Shaping a nanobody against PTS sugar transporter subunit IIA

The starting design is a nanobody that rests its CDR2, its CDR3 and part of its framework against helices and loops of PTS sugar transporter subunit IIA from Verrucomicrobiota.

Target sequence: MVESNRSLQLHLLLSRSTIVLSLQARTRDEVLRELAARVPGLEGRPERLEELVEALRDREELHSTGIGEGVALPHARQPLPHLSDRPVLVFGRHPGGVAFRAVDGRPVRLFFLMLAPDLTVHLAMLARISRLLRQVALREALMTAATPEAVIELLREAEARLDQGR

Starting nanobody: QVQLVESGGGLVQAGGSLRLSCAASGYTISNYNMGWFRQAPGKEREGVAAMMARGGYTLYADSVKGRFTISRDKGKNTVYLQMDSLKPEDTATYYCAAAPPNAIPGEFDHWGQGTQVTVSS

Backbone model:
């Protein structure tokens, strides 16, 4: 029960379609929309996409999900099982950075949007990605990764080391 | 040293109510993330309710939403789980958990010993 979330492997949630190496958005709300558009199963469902965007915006208005050091973790206040019955992770990178009201006041360049089907997974995803992204080496490598496959491999390696060090 | 002690568990008939308490010592809970988790025999521990200090909001598992309420009494340094309309499937050991506000979101560092809740049909 206090064991690592080995069954939850974040790198397995990423694919070419959920990785954006060069975000075009220039504002917080544009970033949220650009990321949300990559969530599987929302194609051709504009009302579902709008629902997700509003949930993400509502959560950001409470207190920014920018955790410092150029990282933000957009997510809803609660799980949204009607939008996805499985965990979703979307990675976005903005080389120039976006003002996101992060806790340290710095622009955000690395975004991990998370969507969970239940409370247990919601909390576990937040914990796991936050722990991984405290590592300077991982953040720096993500900034220079040239392909979606490189991003996936970087996360895989970081997760493998986390699980072995448990 | 931080300690969490649950109380208020017991045997109750379906449809009944119980109120669990989690008394904290060694820190002030007003700025901590607090959570209730449960584990039935042969099952994995699952989240029941959480109160997130940053942003000031609560979360509930779908299976208990509308029936359970998490709250805190800052003066008594205590977190509660009010459980109404109890069902046999709510039978489990219930654990209180805590994390400081600057901890990783969703990660809980401190756990109580647990209190048994049994709901008879």

Numbering runs sequentially along each chain, without an antibody scheme. CDR2 meets the target around Arg59, His63 and Arg77, while CDR3 lies along the target's helix from Leu123 to Arg134. All structures and outcomes here are computed, with each modelled complex judged at its interface, and none is measured. Each trial mutates the baseline, the best nanobody so far.

1. Problem: Binder Tyr57 hydrogen-bonds to target Arg59 and touches Leu62 and Arg77, while binder Ile104 lies against target Ala127, Ser130, Arg131 and Arg134. What follows from mutating tyrosine 57 to phenylalanine and isoleucine 104 to proline? Solution: Predicted affinity falls, and the baseline stands. Phe57 keeps its neighbours without the hydrogen bond, and Pro104 retains only target Ser130 and Arg134. Either loss could matter.

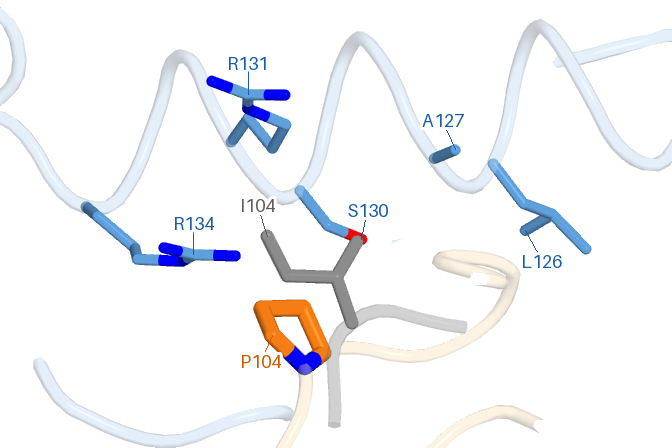
Isoleucine 104 to proline, old side chain gray and new orange, with target Leu126, Ala127, Ser130, Arg131 and Arg134 in blue. Here and below, any dashes link polar atoms that lie close in one sampled model; the description keeps to bonds found in a majority of the models.

2. Problem: In CDR2, Leu59 touches target Gln78 and Leu119, and in CDR3, Phe108 touches target Leu123. How do leucine 59 to methionine and phenylalanine 108 to tryptophan fare? Solution: Predicted affinity decreases sharply, so neither is kept. The nanobody cannot be placed reliably, leaving no contacts to explain the drop.

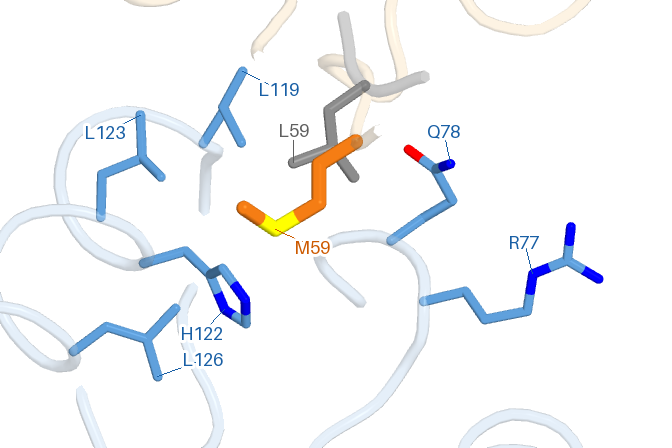
Leucine 59 to methionine, near target Gln78, Leu119 and His122.

3. Problem: Binder Tyr57 engages target Arg59, Leu62 and Arg77, whereas CDR3's Asn102 only grazes target Arg134. What about tyrosine 57 to histidine with asparagine 102 to arginine? Solution: The baseline stays, because predicted affinity decreases. His57 holds only target Leu62, and Arg102 brings a positive charge near target Arg134. Lost packing and repulsion may both contribute.

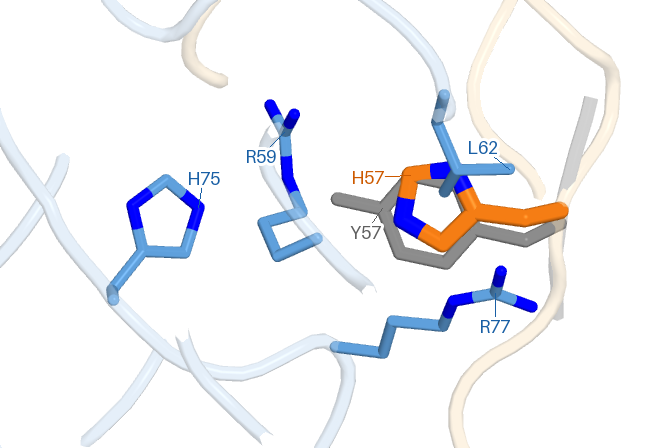
Tyrosine 57 to histidine, among target Arg59, Leu62, His75 and Arg77.

4. Problem: CDR3's Ala103 scarcely reaches target Arg134. What does alanine 103 to histidine do? Solution: Predicted affinity rises, making this the baseline. His103 settles against the target's Ile67 and Val103. That added surface seems to outweigh what binder Ile104 and Pro105 lose along the helix, including a backbone hydrogen bond to target Ala127.

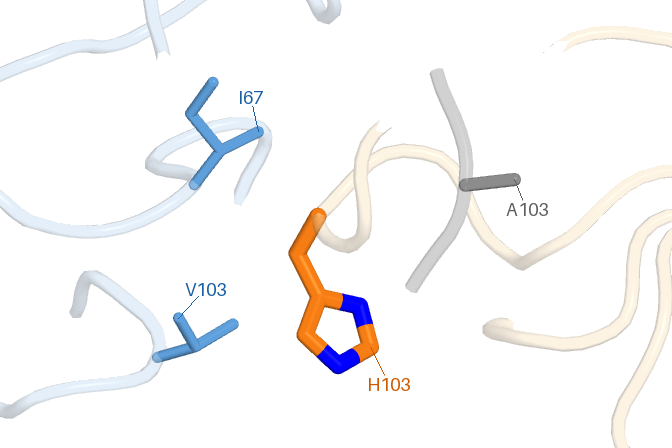
Alanine 103 to histidine beside target Ile67 and Val103, with the old binder overlaid on the new pose.

5. Problem: Binder Phe108 leans on target Leu123. Does phenylalanine 108 to tyrosine, adding one hydroxyl, matter? Solution: Predicted affinity falls steeply, and Phe108 stays. Tyr108 still touches that leucine, and framework Arg45 gains contact with target Met1. The contacts do not explain the result, though a hydroxyl can be costly to bury.

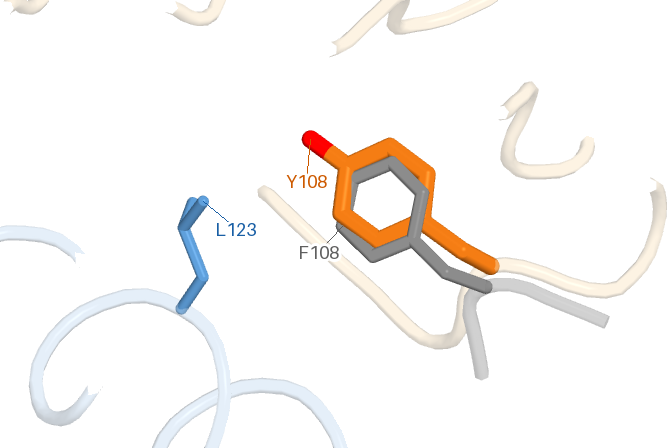
Phenylalanine 108 to tyrosine, beside target Leu123.

6. Problem: In CDR2, Gly55 brushes target His63, and Tyr57 contacts target Arg59, Leu62 and Arg77. What comes of glycine 55 to histidine with tyrosine 57 to glycine? Solution: A large decrease in predicted affinity leaves the baseline unchanged. No trustworthy binding arrangement emerges. Removing the tyrosine ring is a plausible cause, but the mutations are not separated.

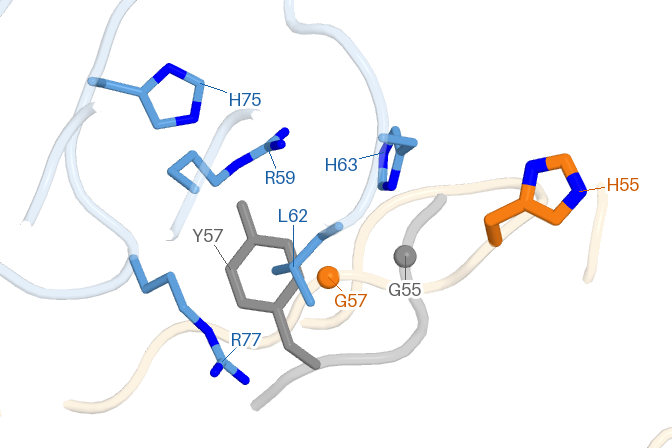
Glycine 55 to histidine and tyrosine 57 to glycine, with target Arg59, Leu62, His63 and Arg77.

7. Problem: CDR3's Gly106 makes only faint contact with target Ala127 and Arg131. How does glycine 106 to leucine compare? Solution: Predicted affinity decreases, and the mutation is dropped. Leu106 reaches target Leu123 and Leu126, but binder His103 leaves target Ile67. Accommodating leucine may shift the loop at a net cost.

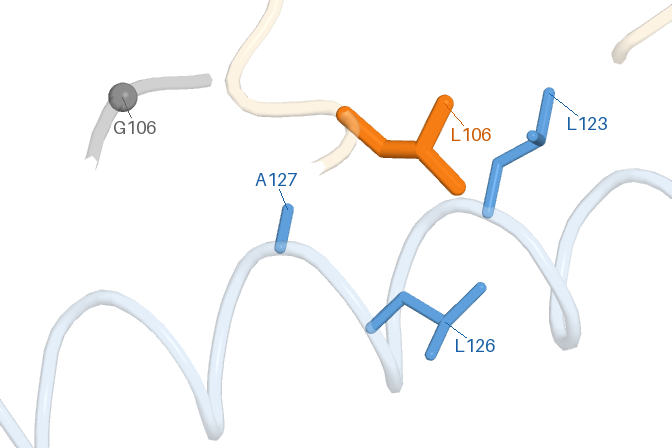
Glycine 106 to leucine near target Leu123, Leu126 and Ala127, with the old binder overlaid on the new pose.

8. Problem: Binder Gly55 still hardly meets target His63. What happens with glycine 55 to leucine? Solution: Predicted affinity increases, and Leu55 joins the baseline. Both Leu55 and binder His103 now rest on target His63, and the His103 backbone hydrogen-bonds to target Arg59. These gains apparently offset several losses, including binder Tyr57's hydrogen bond to that arginine.

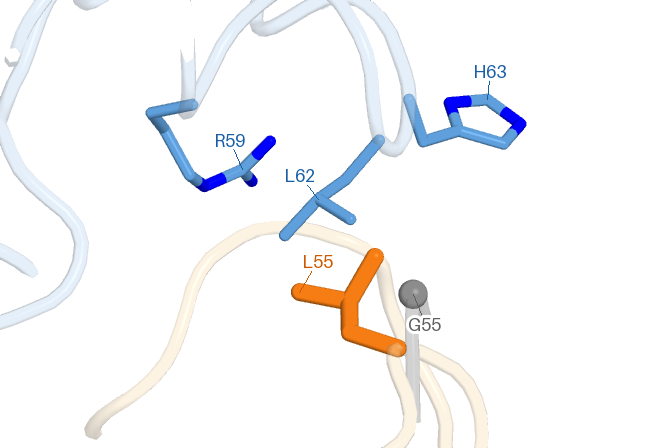
Glycine 55 to leucine, with target Arg59, Leu62 and His63.

9. Problem: With binder Leu55 against target His63, what is the effect of leucine 55 to glutamine? Solution: Leucine stays, as predicted affinity falls. Gln55 touches the same histidine, and binder Tyr57 even regains its hydrogen bond to target Arg59. Contacts alone do not account for this, but a nonpolar side chain may suit the histidine ring better.

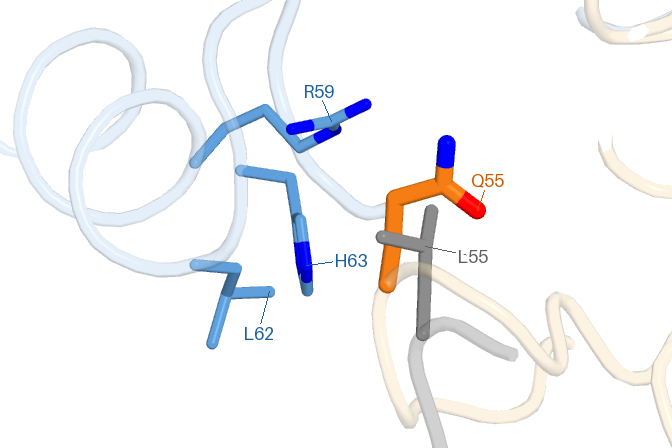
Leucine 55 to glutamine, near target Arg59, Leu62 and His63.

10. Problem: Binder His103 touches target His63 and bonds to target Arg59 through its backbone. What does the reversion, histidine 103 to alanine, bring? Solution: Predicted affinity falls greatly, so His103 remains. The variant's placement is uncertain, but together with trial 4, the result suggests that this side chain helps seat CDR3.

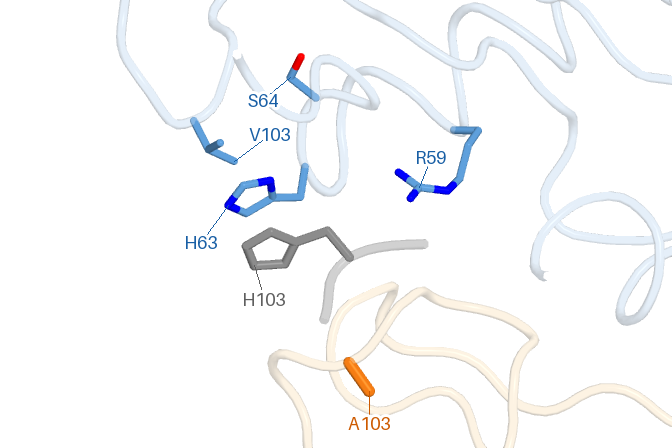
Histidine 103 to alanine near target Arg59, His63, Ser64 and Val103, with the variant overlaid on the earlier pose.

11. Problem: In CDR3, Pro105 lies on target Leu123 and Leu126, and Gly106 skims target Ala127. What about proline 105 to alanine with glycine 106 to phenylalanine? Solution: Predicted affinity rises, and both are carried forward. Ala105 keeps target Leu126, while Phe106 takes over target Leu123 from binder Phe108. Binder Ala50 also meets that leucine, and binder Ile104 reaches target His75. Removing proline may let the ring settle on the hydrophobic helix surface, although neither mutation can be credited alone.

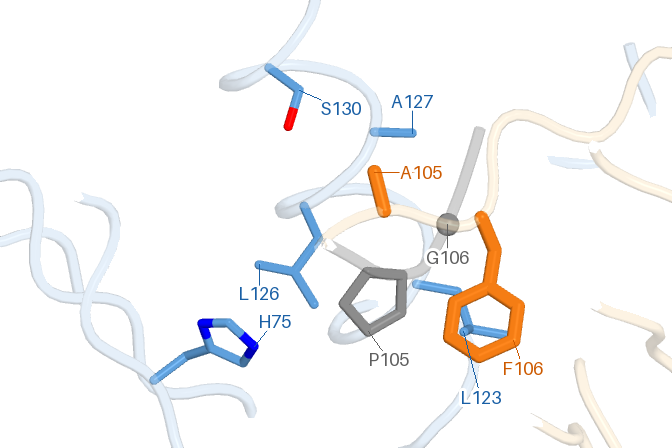
Proline 105 to alanine and glycine 106 to phenylalanine, with target His75, Leu123, Leu126 and Ala127.

12. Problem: Binder Phe106 covers target Leu123, which binder Phe108 now only brushes. Where do phenylalanine 106 to leucine and phenylalanine 108 to histidine lead? Solution: Predicted affinity decreases markedly, and both phenylalanines stay. Leu106 merely grazes target Leu123 and Ala127, and His108 finds no lasting partner. The pair probably leaves this hydrophobic patch poorly covered.

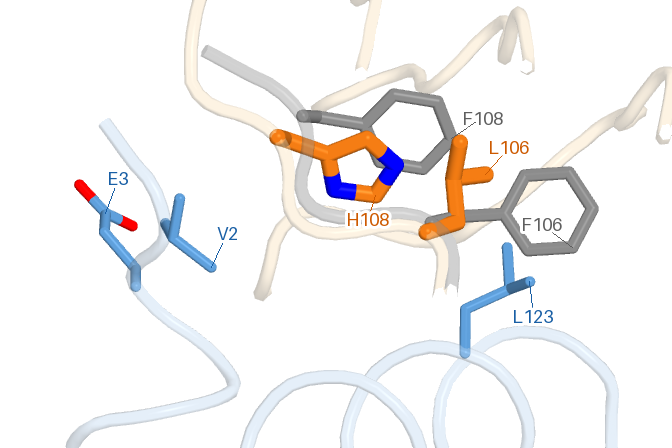
Phenylalanine 106 to leucine and phenylalanine 108 to histidine, with target Val2, Glu3 and Leu123.

13. Problem: Binder Tyr57 sits against target Leu62 and Arg77, and binder Ala105 against target Leu126. What results from tyrosine 57 to tryptophan with alanine 105 to tyrosine? Solution: Predicted affinity falls, leaving the baseline in place. Trp57 adds target Arg59 and a hydrogen bond to the target's Arg77 backbone, while Tyr105 adds target Ser130 and a hydrogen bond to target Arg134. However, binder Ile104 loses target His75 and binder Glu107 loses target Ala127, so the added bulk may displace neighbours.

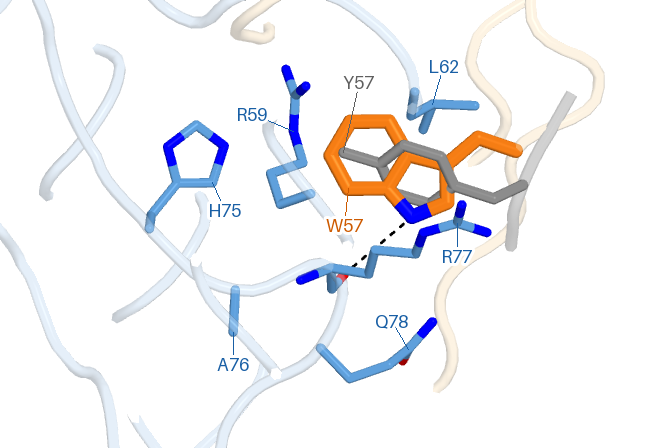
Tyrosine 57 to tryptophan, among target Arg59, Leu62, Arg77 and Gln78.

14. Problem: Binder Ala105 touches target Leu126, and CDR3's Glu107 lies against target Ala127 and Arg131, forming a salt bridge with target Arg134. How do alanine 105 to phenylalanine and glutamate 107 to tryptophan fare? Solution: Neither is kept, since predicted affinity falls sharply. Phe105 spreads over target Ile67, Leu73, Leu126 and Ser130, and Trp107 hydrogen-bonds to that serine. The salt bridge disappears, as does binder Ile104's contact with target His75, and these losses may outweigh the extra packing.

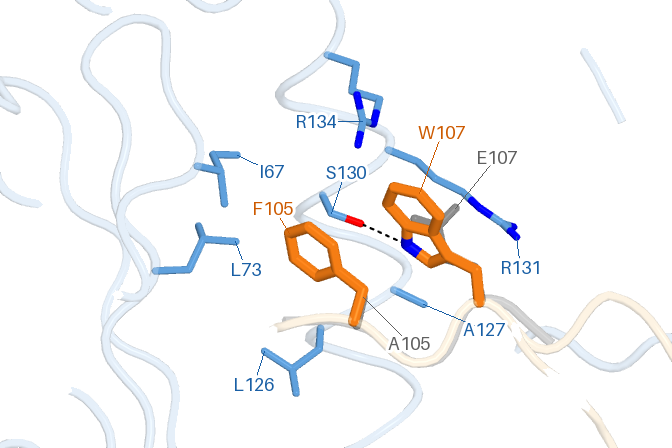
Alanine 105 to phenylalanine and glutamate 107 to tryptophan, with target Ile67, Leu73, Leu126, Ser130 and Arg134.

15. Problem: Binder Tyr57 rests on target Leu62 and Arg77. What does tyrosine 57 to threonine do by itself? Solution: Predicted affinity decreases, and tyrosine is retained. Thr57 hardly reaches either partner, suggesting that the ring supplies the necessary length and surface.

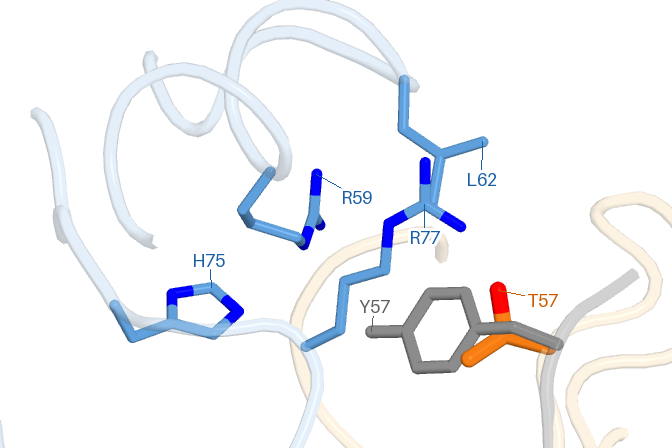
Tyrosine 57 to threonine, near target Arg59, Leu62, His75 and Arg77.

16. Problem: Binder Phe106 contacts target Leu123, on a helix that also carries arginines. What follows from phenylalanine 106 to glutamate? Solution: Predicted affinity decreases greatly, and the baseline holds. Glu106 forms a salt bridge with target Arg134, binder Glu107 switches to target Arg131, and framework Phe37 loses target Leu123. Extra charge pairing seems a poor substitute for covering that leucine.

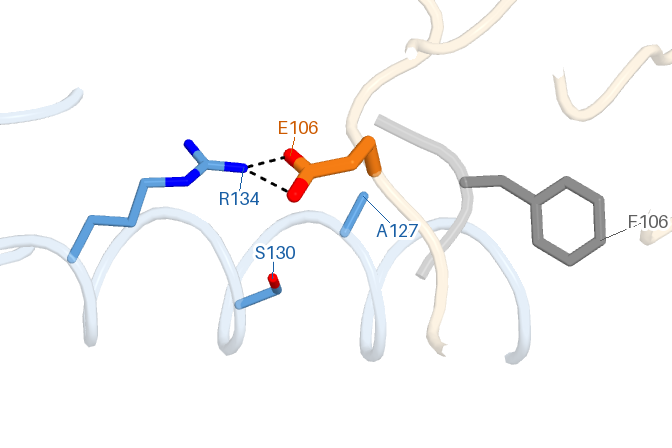
Phenylalanine 106 to glutamate near target Ala127, Ser130 and Arg134, with the old binder overlaid on the new pose.

The best design comes from trial 11 and combines glycine 55 to leucine, alanine 103 to histidine, proline 105 to alanine and glycine 106 to phenylalanine. Its predicted affinity is far above the starting design's, and its interface is modelled with confidence.

Final nanobody: QVQLVESGGGLVQAGGSLRLSCAASGYTISNYNMGWFRQAPGKEREGVAAMMARLGYTLYADSVKGRFTISRDKGKNTVYLQMDSLKPEDTATYYCAAAPPNHIAFEFDHWGQGTQVTVSS

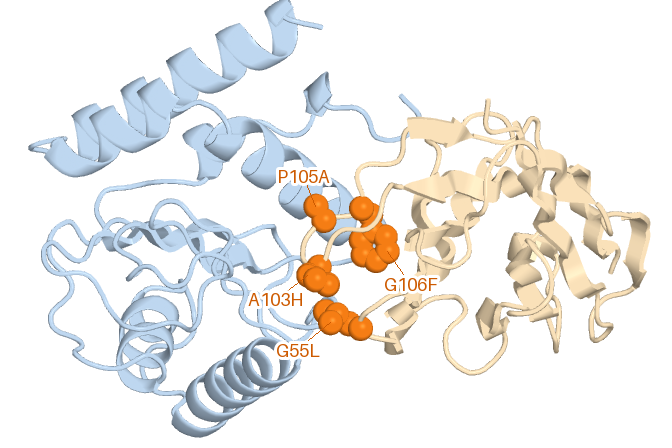
The whole final complex, with the target pale blue, the binder pale orange and side chains that differ from the start as orange spheres.

What, then, does this target want? Around its His63, the predictions favor nonpolar leucine at binder position 55 and histidine at 103, each supported by single mutations. In the final model, binder His103 hydrogen-bonds to both target His63 and Arg59. Against target Leu62 and Arg77, they favor tyrosine at binder position 57, although only threonine is tested there alone.

Along the helix, the predictions favor hydrophobic cover for target Leu123, supplied by binder Phe106 with Phe37 and Ala50, and a small Ala105 on target Leu126. Binder Glu107 pairs with target Arg134, Ile104 nestles among target Thr65, Ile67, Leu73 and His75, and Leu59 meets target Gln78 and Leu119. Evidence for binder positions 59, 104, 105 and 107 comes only from paired mutations. Framework Gly47 adds a backbone hydrogen bond to target Thr120.

The predictions argue against shrinking binder positions 57 or 103, placing glutamate at 106, replacing Phe108, or combining a bulky ring at 105 with other enlargements. They tend to favor preserving the fit around target His63 and Leu123 over adding hydrogen bonds or salt bridges elsewhere.